The starting design is an 89-residue minibinder set against ribosomal RNA large subunit methyltransferase H from Alphaproteobacteria. All structures and binding effects described here are computed predictions, not measurements.

Target sequence: MEIKISAIGRQGRDGINNLFDEYRGRFDAQARNLGWRPLQFEARDIRPANVMKERAWLMSQCEGAGVVIALDERGKDLSSLAFADKLQGHAEKGHGHVQILIGGAEGFGDALRARADLLLSMGRMTWPHEMVRAMLAEQLFRAASILSNHPYHREG

Starting design: SLSGGTAAERKAELEKLKKRLEKELEKEVEAEAKEKLKKGGPALTEEDLKMKDALVDMFANKNPDKPAEEIKQMALKHLRNYRIWNHSK

Here is the predicted structure of the unmutated complex.
Amino acid sequence: MEIKISAIGRQGRDGINNLFDEYRGRFDAQARNLGWRPLQFEARDIRPANVMKERAWLMSQCEGAGVVIALDERGKDLSSLAFADKLQGHAEKGHGHVQILIGGAEGFGDALRARADLLLSMGRMTWPHEMVRAMLAEQLFRAASILSNHPYHREG
Amino acid sequence: SLSGGTAAERKAELEKLKKRLEKELEKEVEAEAKEKLKKGGPALTEEDLKMKDALVDMFANKNPDKPAEEIKQMALKHLRNYRIWNHSK
Repeated sequence: MEIKISAIGRQGRDGINNLFDEYRGRFDAQARNLGWRPLQFEARDIRPANVMKERAWLMSQCEGAGVVIALDERGKDLSSLAFADKLQGHAEKGHGHVQILIGGAEGFGDALRARADLLLSMGRMTWPHEMVRAMLAEQLFRAASILSNHPYHREG
Repeated sequence: SLSGGTAAERKAELEKLKKRLEKELEKEVEAEAKEKLKKGGPALTEEDLKMKDALVDMFANKNPDKPAEEIKQMALKHLRNYRIWNHSK
């Protein structure tokens, strides 16, 4: 199974992006234990900002995906155990490509929401978009650790 | 101001800011534990401390002309929310 994150917005080189890369690397170590591929990430910064182009690019990222997960504040707020269980279920069903979408400031619109197989919430709070990326990578690492019985989740 | 001085002076000021924020978070953890003696409160995690440093760096880079206290308050706001969210997982 391969997980890809496609995000609207710039990919910076500051400390928050370094934290994202740290969790990405830790995920990749656990993914090897599960027979999963390394985490793929692509950010697209459309200048000038254009909601229609952003949504078109995000929709294009869904081509050939077995499962589409969209980060949406109105989505399901899953525990780490529930999220791990869903990822395991997708892997067991033979879904080769899990696509995760992170929208821009104006979100996904109806077409992308309808395309998503799961709307996932990172809580009801507003986050800086770079922070959302690091939080998602942390949760992906935690899910992979649970599935491989890594002590990370139990320690904190 | 984090925009002033040499690169070494700027780095030193950011490290002081990270230390001040860490102390403020520790006081909040202690206050929560006292208030919730029956429930207990969560200790600062390694993840909390990594996110603390990452948010200070991000807000300082995005806001080079803002006072250090304002950068601290911006980071602290999101750290409180992050700890609530992460603890609920």

The binder sits on its second and third helices. Along the second, Met51, Ala54, Leu55 and Met58 cover a nonpolar patch formed by the target's Ile16, Leu19, Pro128 and Met131, while Lys50 and Lys62 form salt bridges with target Glu22 and Glu130. From the third, Tyr82 and Trp85 lie against target Trp127 and Met135. The terminal Lys89 reaches the target's Asp77 to Ser80.

Were the binder to take on asparagine in place of Glu47 and glutamine in place of Asn86, predicted binding would improve. Glu47 lies against target Glu138 and hydrogen-bonds to Tyr152; Asn47 bonds to both and to target Tyr23. Gln86 retains the bond to target Glu138 but loses the one to Arg142. The richer bonding at 47 may explain the gain, though neither mutation is tested alone. Both are carried forward.

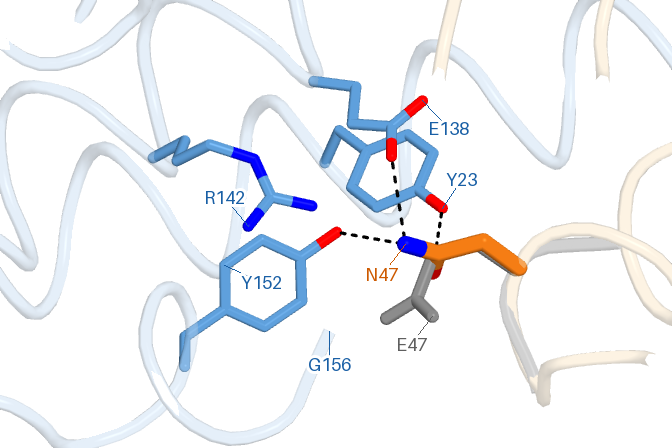
Asparagine (orange) in place of Glu47 (gray), with target Tyr23, Glu138, Arg142 and Tyr152 in blue. Each close-up shows one of several predicted models, with close polar atoms joined by dashes; the text follows the consensus of the predictions, so the two can differ.

A mutant with arginine in place of Glu13, asparagine in place of His78, alanine in place of Leu79 and valine in place of Ile84 is predicted to have higher affinity than the running best. Only position 78 consistently meets the target, touching Pro128 and Met131 as either residue. The binder's Tyr82 and Gln86 even lose their bonds to target Glu138, so the contacts do not explain the gain. All four mutations are kept.

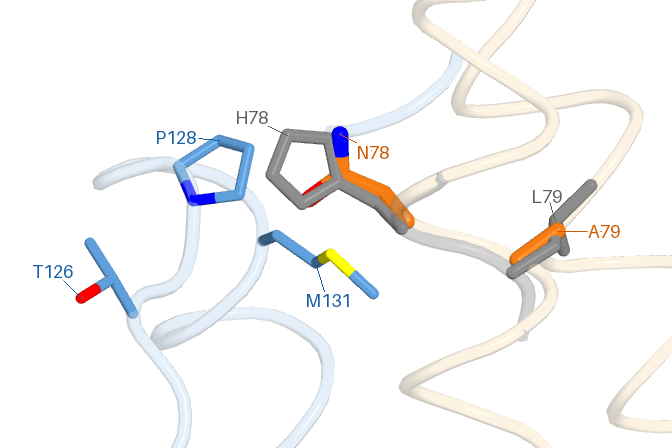
Asparagine in place of His78 and alanine in place of Leu79, with target Thr126, Pro128 and Met131.

Next come asparagine in place of Asp57 and glutamine in place of Trp85. This binder is predicted to bind far more weakly, and no reliable placement emerges for it. Asp57 rests on target Gly15, whereas Trp85 spans target Met122, Trp127, Met135 and Gln139 and bonds to the Met122 backbone. Losing that broad ring is the likelier cause, and the mutant is dropped.

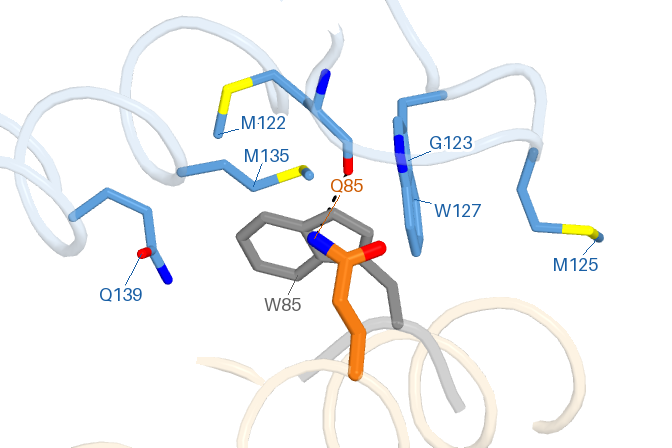
Glutamine in place of Trp85, with target Met122, Trp127, Met135 and Gln139.

The mutant with serine in place of Asp57 and isoleucine in place of Lys89 should bind about as well as the running best. Ser57 hydrogen-bonds to the backbone of target Gly15. Ile89 gives up lysine's salt bridge to target Asp77 and bond to Leu78, but preserves backbone pairing with Ser80 and contact with Gln139. The salt bridge may be dispensable, or gains elsewhere may offset it. Neither mutation is adopted.

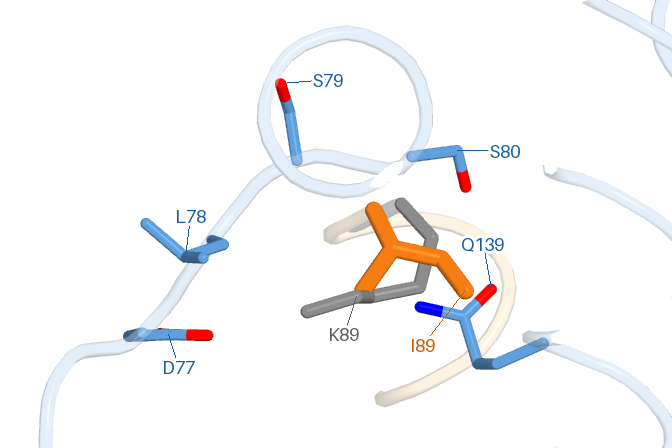
Isoleucine in place of Lys89, with target Asp77, Leu78, Ser80 and Gln139.

With isoleucine in place of Lys50 and serine in place of Lys89, predicted binding is reduced. Ile50 still touches target Leu19 but cannot form the salt bridge to Glu22, and Ser89 lets go of the target altogether. Either loss could be responsible, and both lysines stay.

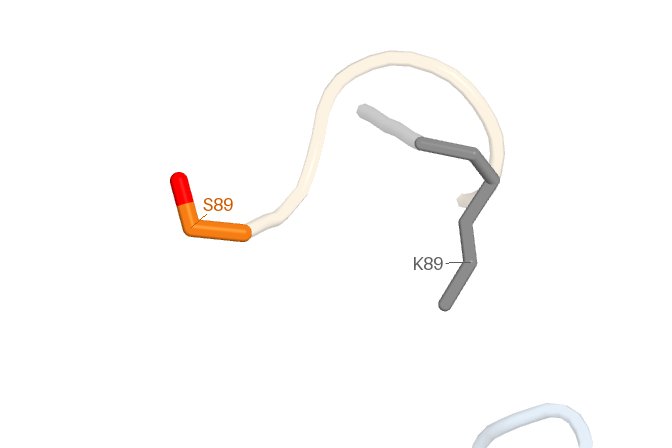
Serine in place of Lys89, with the old binder laid onto the new pose and no target residue near enough to draw.

Were the binder to carry glutamate in place of Met51 and valine in place of Asn78, the predicted result would be a large loss of binding. Met51 nestles among target Ile16, Leu19 and Met131; of these, Glu51 keeps only Leu19, while adding a bond to Tyr23. Val78 trades target Met131 for Trp127. Putting a charge into a nonpolar patch probably costs more than the new bond repays. The pair is discarded.

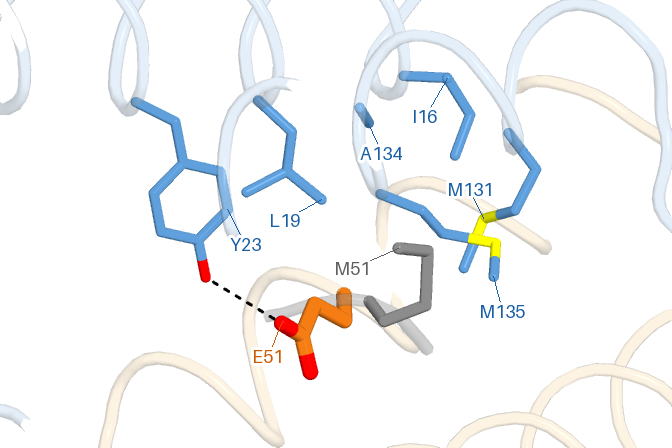
Glutamate in place of Met51, with target Ile16, Leu19, Tyr23 and Met131.

Arginine in place of Met58 with aspartate in place of Asn61 is predicted to reduce affinity sharply. Arg58 stays against target Ile16 and Pro128 and forms a salt bridge with Glu130, but the binder's Lys62 loses its own bridge to that residue. Both mutated positions lose touch with target Asp14. The arginine seems merely to take over an existing charge pair while making the patch more polar, and neither mutation is kept.

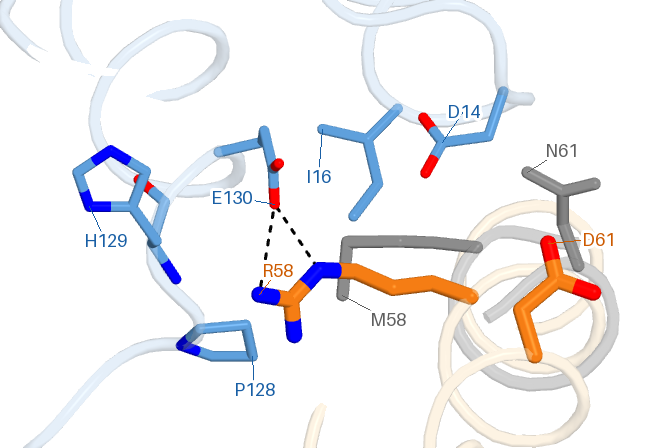
Arginine in place of Met58 and aspartate in place of Asn61, with target Asp14, Ile16, Pro128 and Glu130.

The next mutant has alanine in place of Lys36 and lysine in place of Glu46, and is computed to bind more strongly than the running best. Neither position has lasting contact with the target before or after, and the binder's Ala54 slips off target Leu19, so the contacts offer no explanation. Both mutations are carried forward.

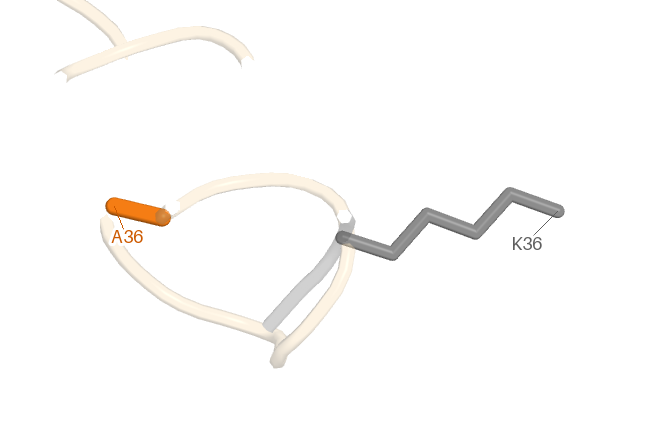
Alanine in place of Lys36, with the old binder laid onto the new pose and no target residue within drawing range.

A mutant combining phenylalanine in place of Leu55, leucine in place of Met58, methionine in place of Phe59 and serine in place of Lys89 should bind less avidly. Phe55 leaves target Ile16 for Trp127 and Pro128, Leu58 loses target Asp14, and position 59 still only grazes target Pro128. Ser89 exchanges all of lysine's bonds for a contact with target Ser79. The blame cannot be apportioned, and the set is dropped.

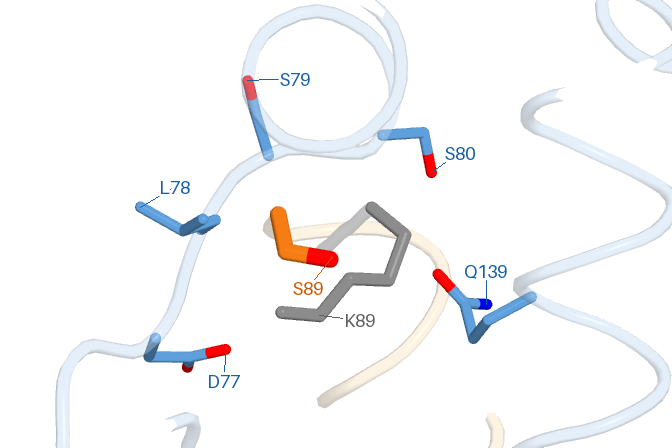
Serine in place of Lys89, with target Asp77, Leu78, Ser79, Ser80 and Gln139.

After arginine in place of Lys50 and methionine in place of Trp85, predicted binding is greatly reduced. Arg50 loses the salt bridge to target Glu22 and only brushes Leu19. Met85 touches target Met122 alone, without the backbone bond, and the binder's Lys89 comes away from target Ser80. Nonpolar character alone apparently cannot replace tryptophan's breadth and ring NH. The running best stands.

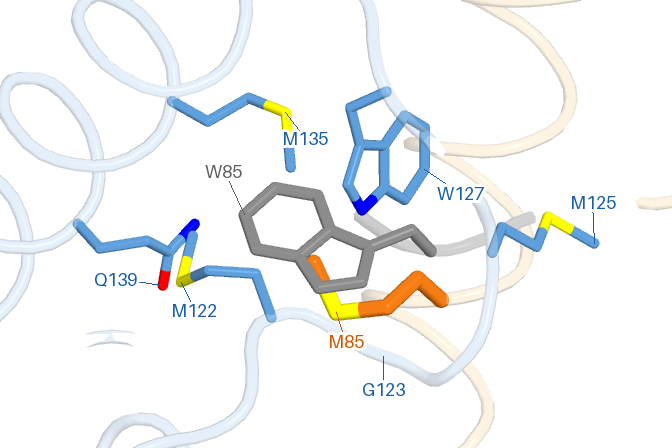
Methionine in place of Trp85, with target Met122, Trp127, Met135 and Gln139.

Giving the binder glutamate in place of Asp57 and phenylalanine in place of Tyr82 would weaken predicted binding. In the running best, Asp57 lies against target Gly15 and bonds to its backbone; the longer Glu57 scarcely meets it. Phe82 touches target Met131 and Met135 just as tyrosine does. The visible damage is at 57, but the missing hydroxyl may matter too. Neither is retained.

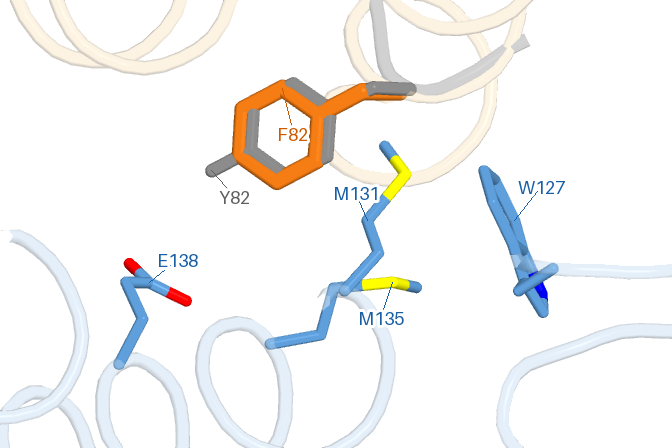
Phenylalanine in place of Tyr82, with target Trp127, Met131, Met135 and Glu138.

Methionine in place of Leu55 with leucine in place of Asp57 is predicted to lower affinity greatly. Met55 holds target Met131 but loses Ile16. Leu57, whose side chain cannot hydrogen-bond, leaves target Gly15, and the binder's Trp85 also loses its bond to target Met122. A loosened grip around target Gly15 and Ile16 plausibly contributes. The mutant is set aside.

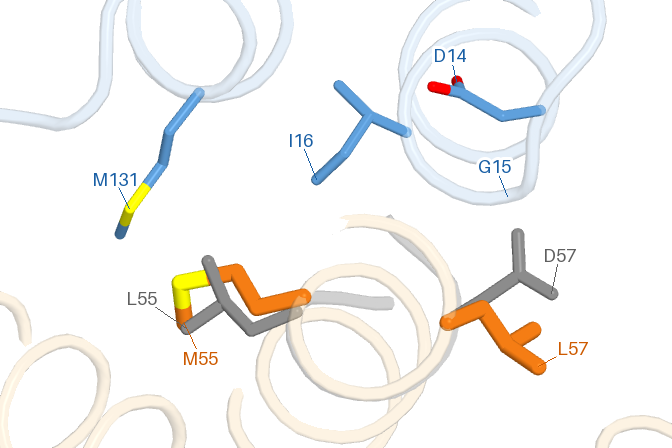
Methionine in place of Leu55 and leucine in place of Asp57, with target Asp14, Gly15, Ile16 and Met131.

With isoleucine in place of Met58 and glycine in place of Lys62, the binder is modelled as binding more weakly. The shorter Ile58 keeps target Ile16 and Pro128 but misses Asp14 and Glu130. Gly62 removes the salt bridge to target Glu130 and may also loosen the helix. With both contacts to that glutamate gone, the drop is understandable, and the running best is unchanged.

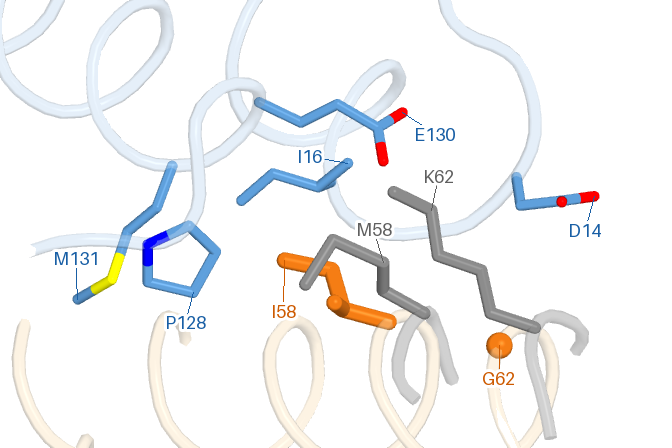
Isoleucine in place of Met58 and glycine in place of Lys62, with target Asp14, Ile16, Pro128 and Glu130.

The mutant with arginine in place of Lys50 and phenylalanine in place of Tyr82 should bind less avidly than the running best. Here Arg50 reproduces lysine's contact with target Leu19, its salt bridge to Glu22 and its proximity to the like-charged Arg26. Phe82 again matches tyrosine's contacts, so the loss goes unexplained. Both original residues stay.

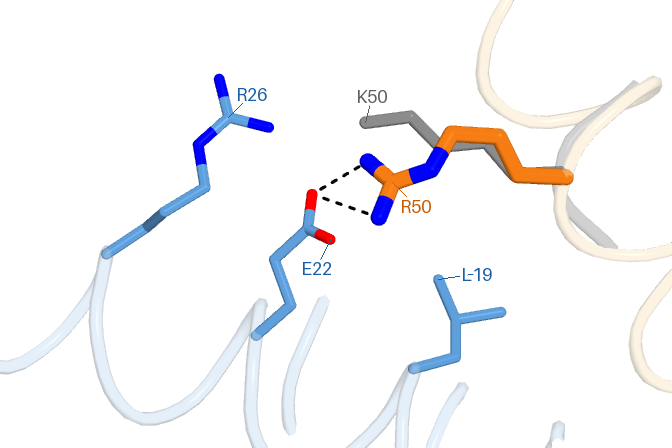
Arginine in place of Lys50, with target Leu19, Glu22 and Arg26.

Following tyrosine in place of Lys50, glutamate in place of Ala54, methionine in place of Lys62 and arginine in place of Tyr82, predicted binding is greatly reduced, and the binder cannot be placed with any certainty. The lysines that pair with target Glu22 and Glu130 are gone. Charges also arrive where Ala54 fits against target Gly15 and Ile16 and where Tyr82 covers target Met131 and Met135. Any of these could be disruptive, and none is kept.

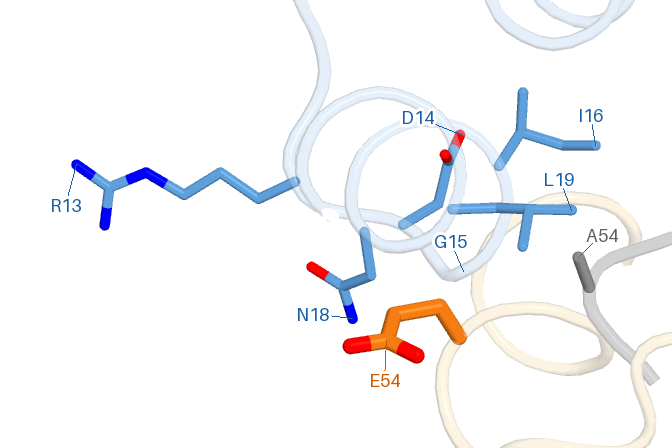
Glutamate in place of Ala54, laid onto the earlier design's pose, with target Gly15, Ile16 and Leu19.

Were the binder to take lysine in place of Asn47 and glutamate in place of Asp57, a loss of binding would be expected. Lys47 abandons the bonds to target Tyr23 and Tyr152 for a salt bridge with Glu138 and a bond to the Gly156 backbone, and comes near the positive Arg142. Glu57 bonds to target Gly15 but no longer rests against it. The tyrosine bonds may be worth more than the new charge pair. Both mutations are dropped.

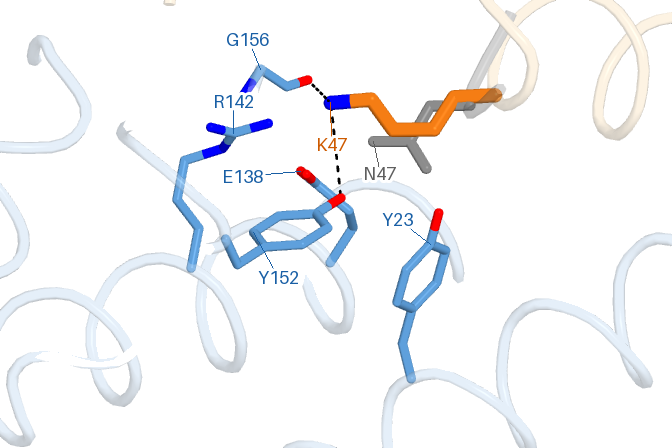
Lysine in place of Asn47, with target Tyr23, Glu138, Arg142, Tyr152 and Gly156.

Aspartate in place of Asn47 with asparagine in place of Gln86 is predicted to leave affinity about the same. Asp47 preserves the bonds to target Tyr23 and Tyr152, and its new salt bridge to Arg142 may be cancelled by repulsion from Glu138. Position 86 only skims those two charged residues either way. The running best is retained.

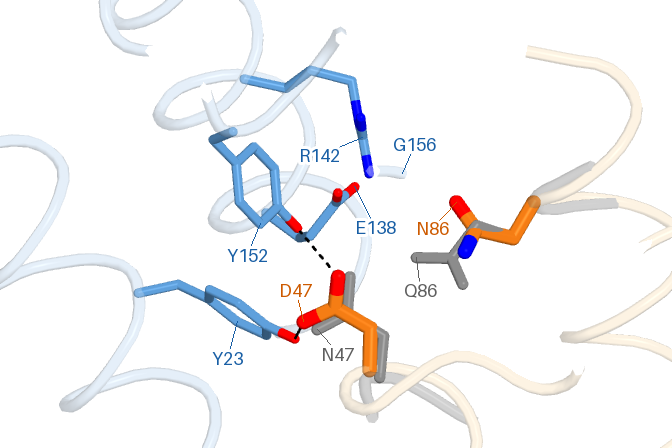
Aspartate in place of Asn47 and asparagine in place of Gln86, with target Tyr23, Glu138, Arg142 and Tyr152.

The best design overall carries Arg13, Ala36, Lys46, Asn47, Asn78, Ala79, Val84 and Gln86. It is predicted to bind far better than the starting design, and its interface is modelled with confidence.

Final design: SLSGGTAAERKARLEKLKKRLEKELEKEVEAEAKEALKKGGPALTKNDLKMKDALVDMFANKNPDKPAEEIKQMALKNARNYRVWQHSK

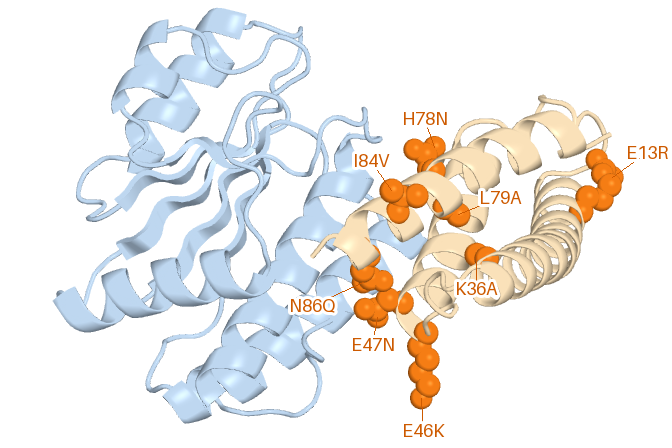
The final complex, with the target pale blue, the binder pale orange and side chains that differ from the start as orange spheres.

The predictions favor a binder with a nonpolar core: Met51, a small Ala54, Leu55 and Met58 over the target's Ile16, Leu19, Pro128 and Met131, with Tyr82 on target Met131 and Met135. Trp85 appears to be an anchor, supplying both a broad ring and a bond to the target's Met122 backbone.

Around that core they favor short polar side chains: asparagine or aspartate at 47 for target Tyr23 and Tyr152, and aspartate or perhaps serine at 57 for target Gly15. Lysines at 50 and 62 suit target Glu22 and Glu130. Position 89 seems to need to hold its backbone against target Ser80, as lysine and isoleucine do and serine does not.

They disfavor charges in the core, smaller replacements for Trp85, longer or nonpolar residues at 57, and even the conservative arginine at 50 or phenylalanine at 82. Because every mutant combines mutations, these preferences are inferences, and the predicted gain from positions 36 and 46 suggests that residues outside the interface deserve attention too.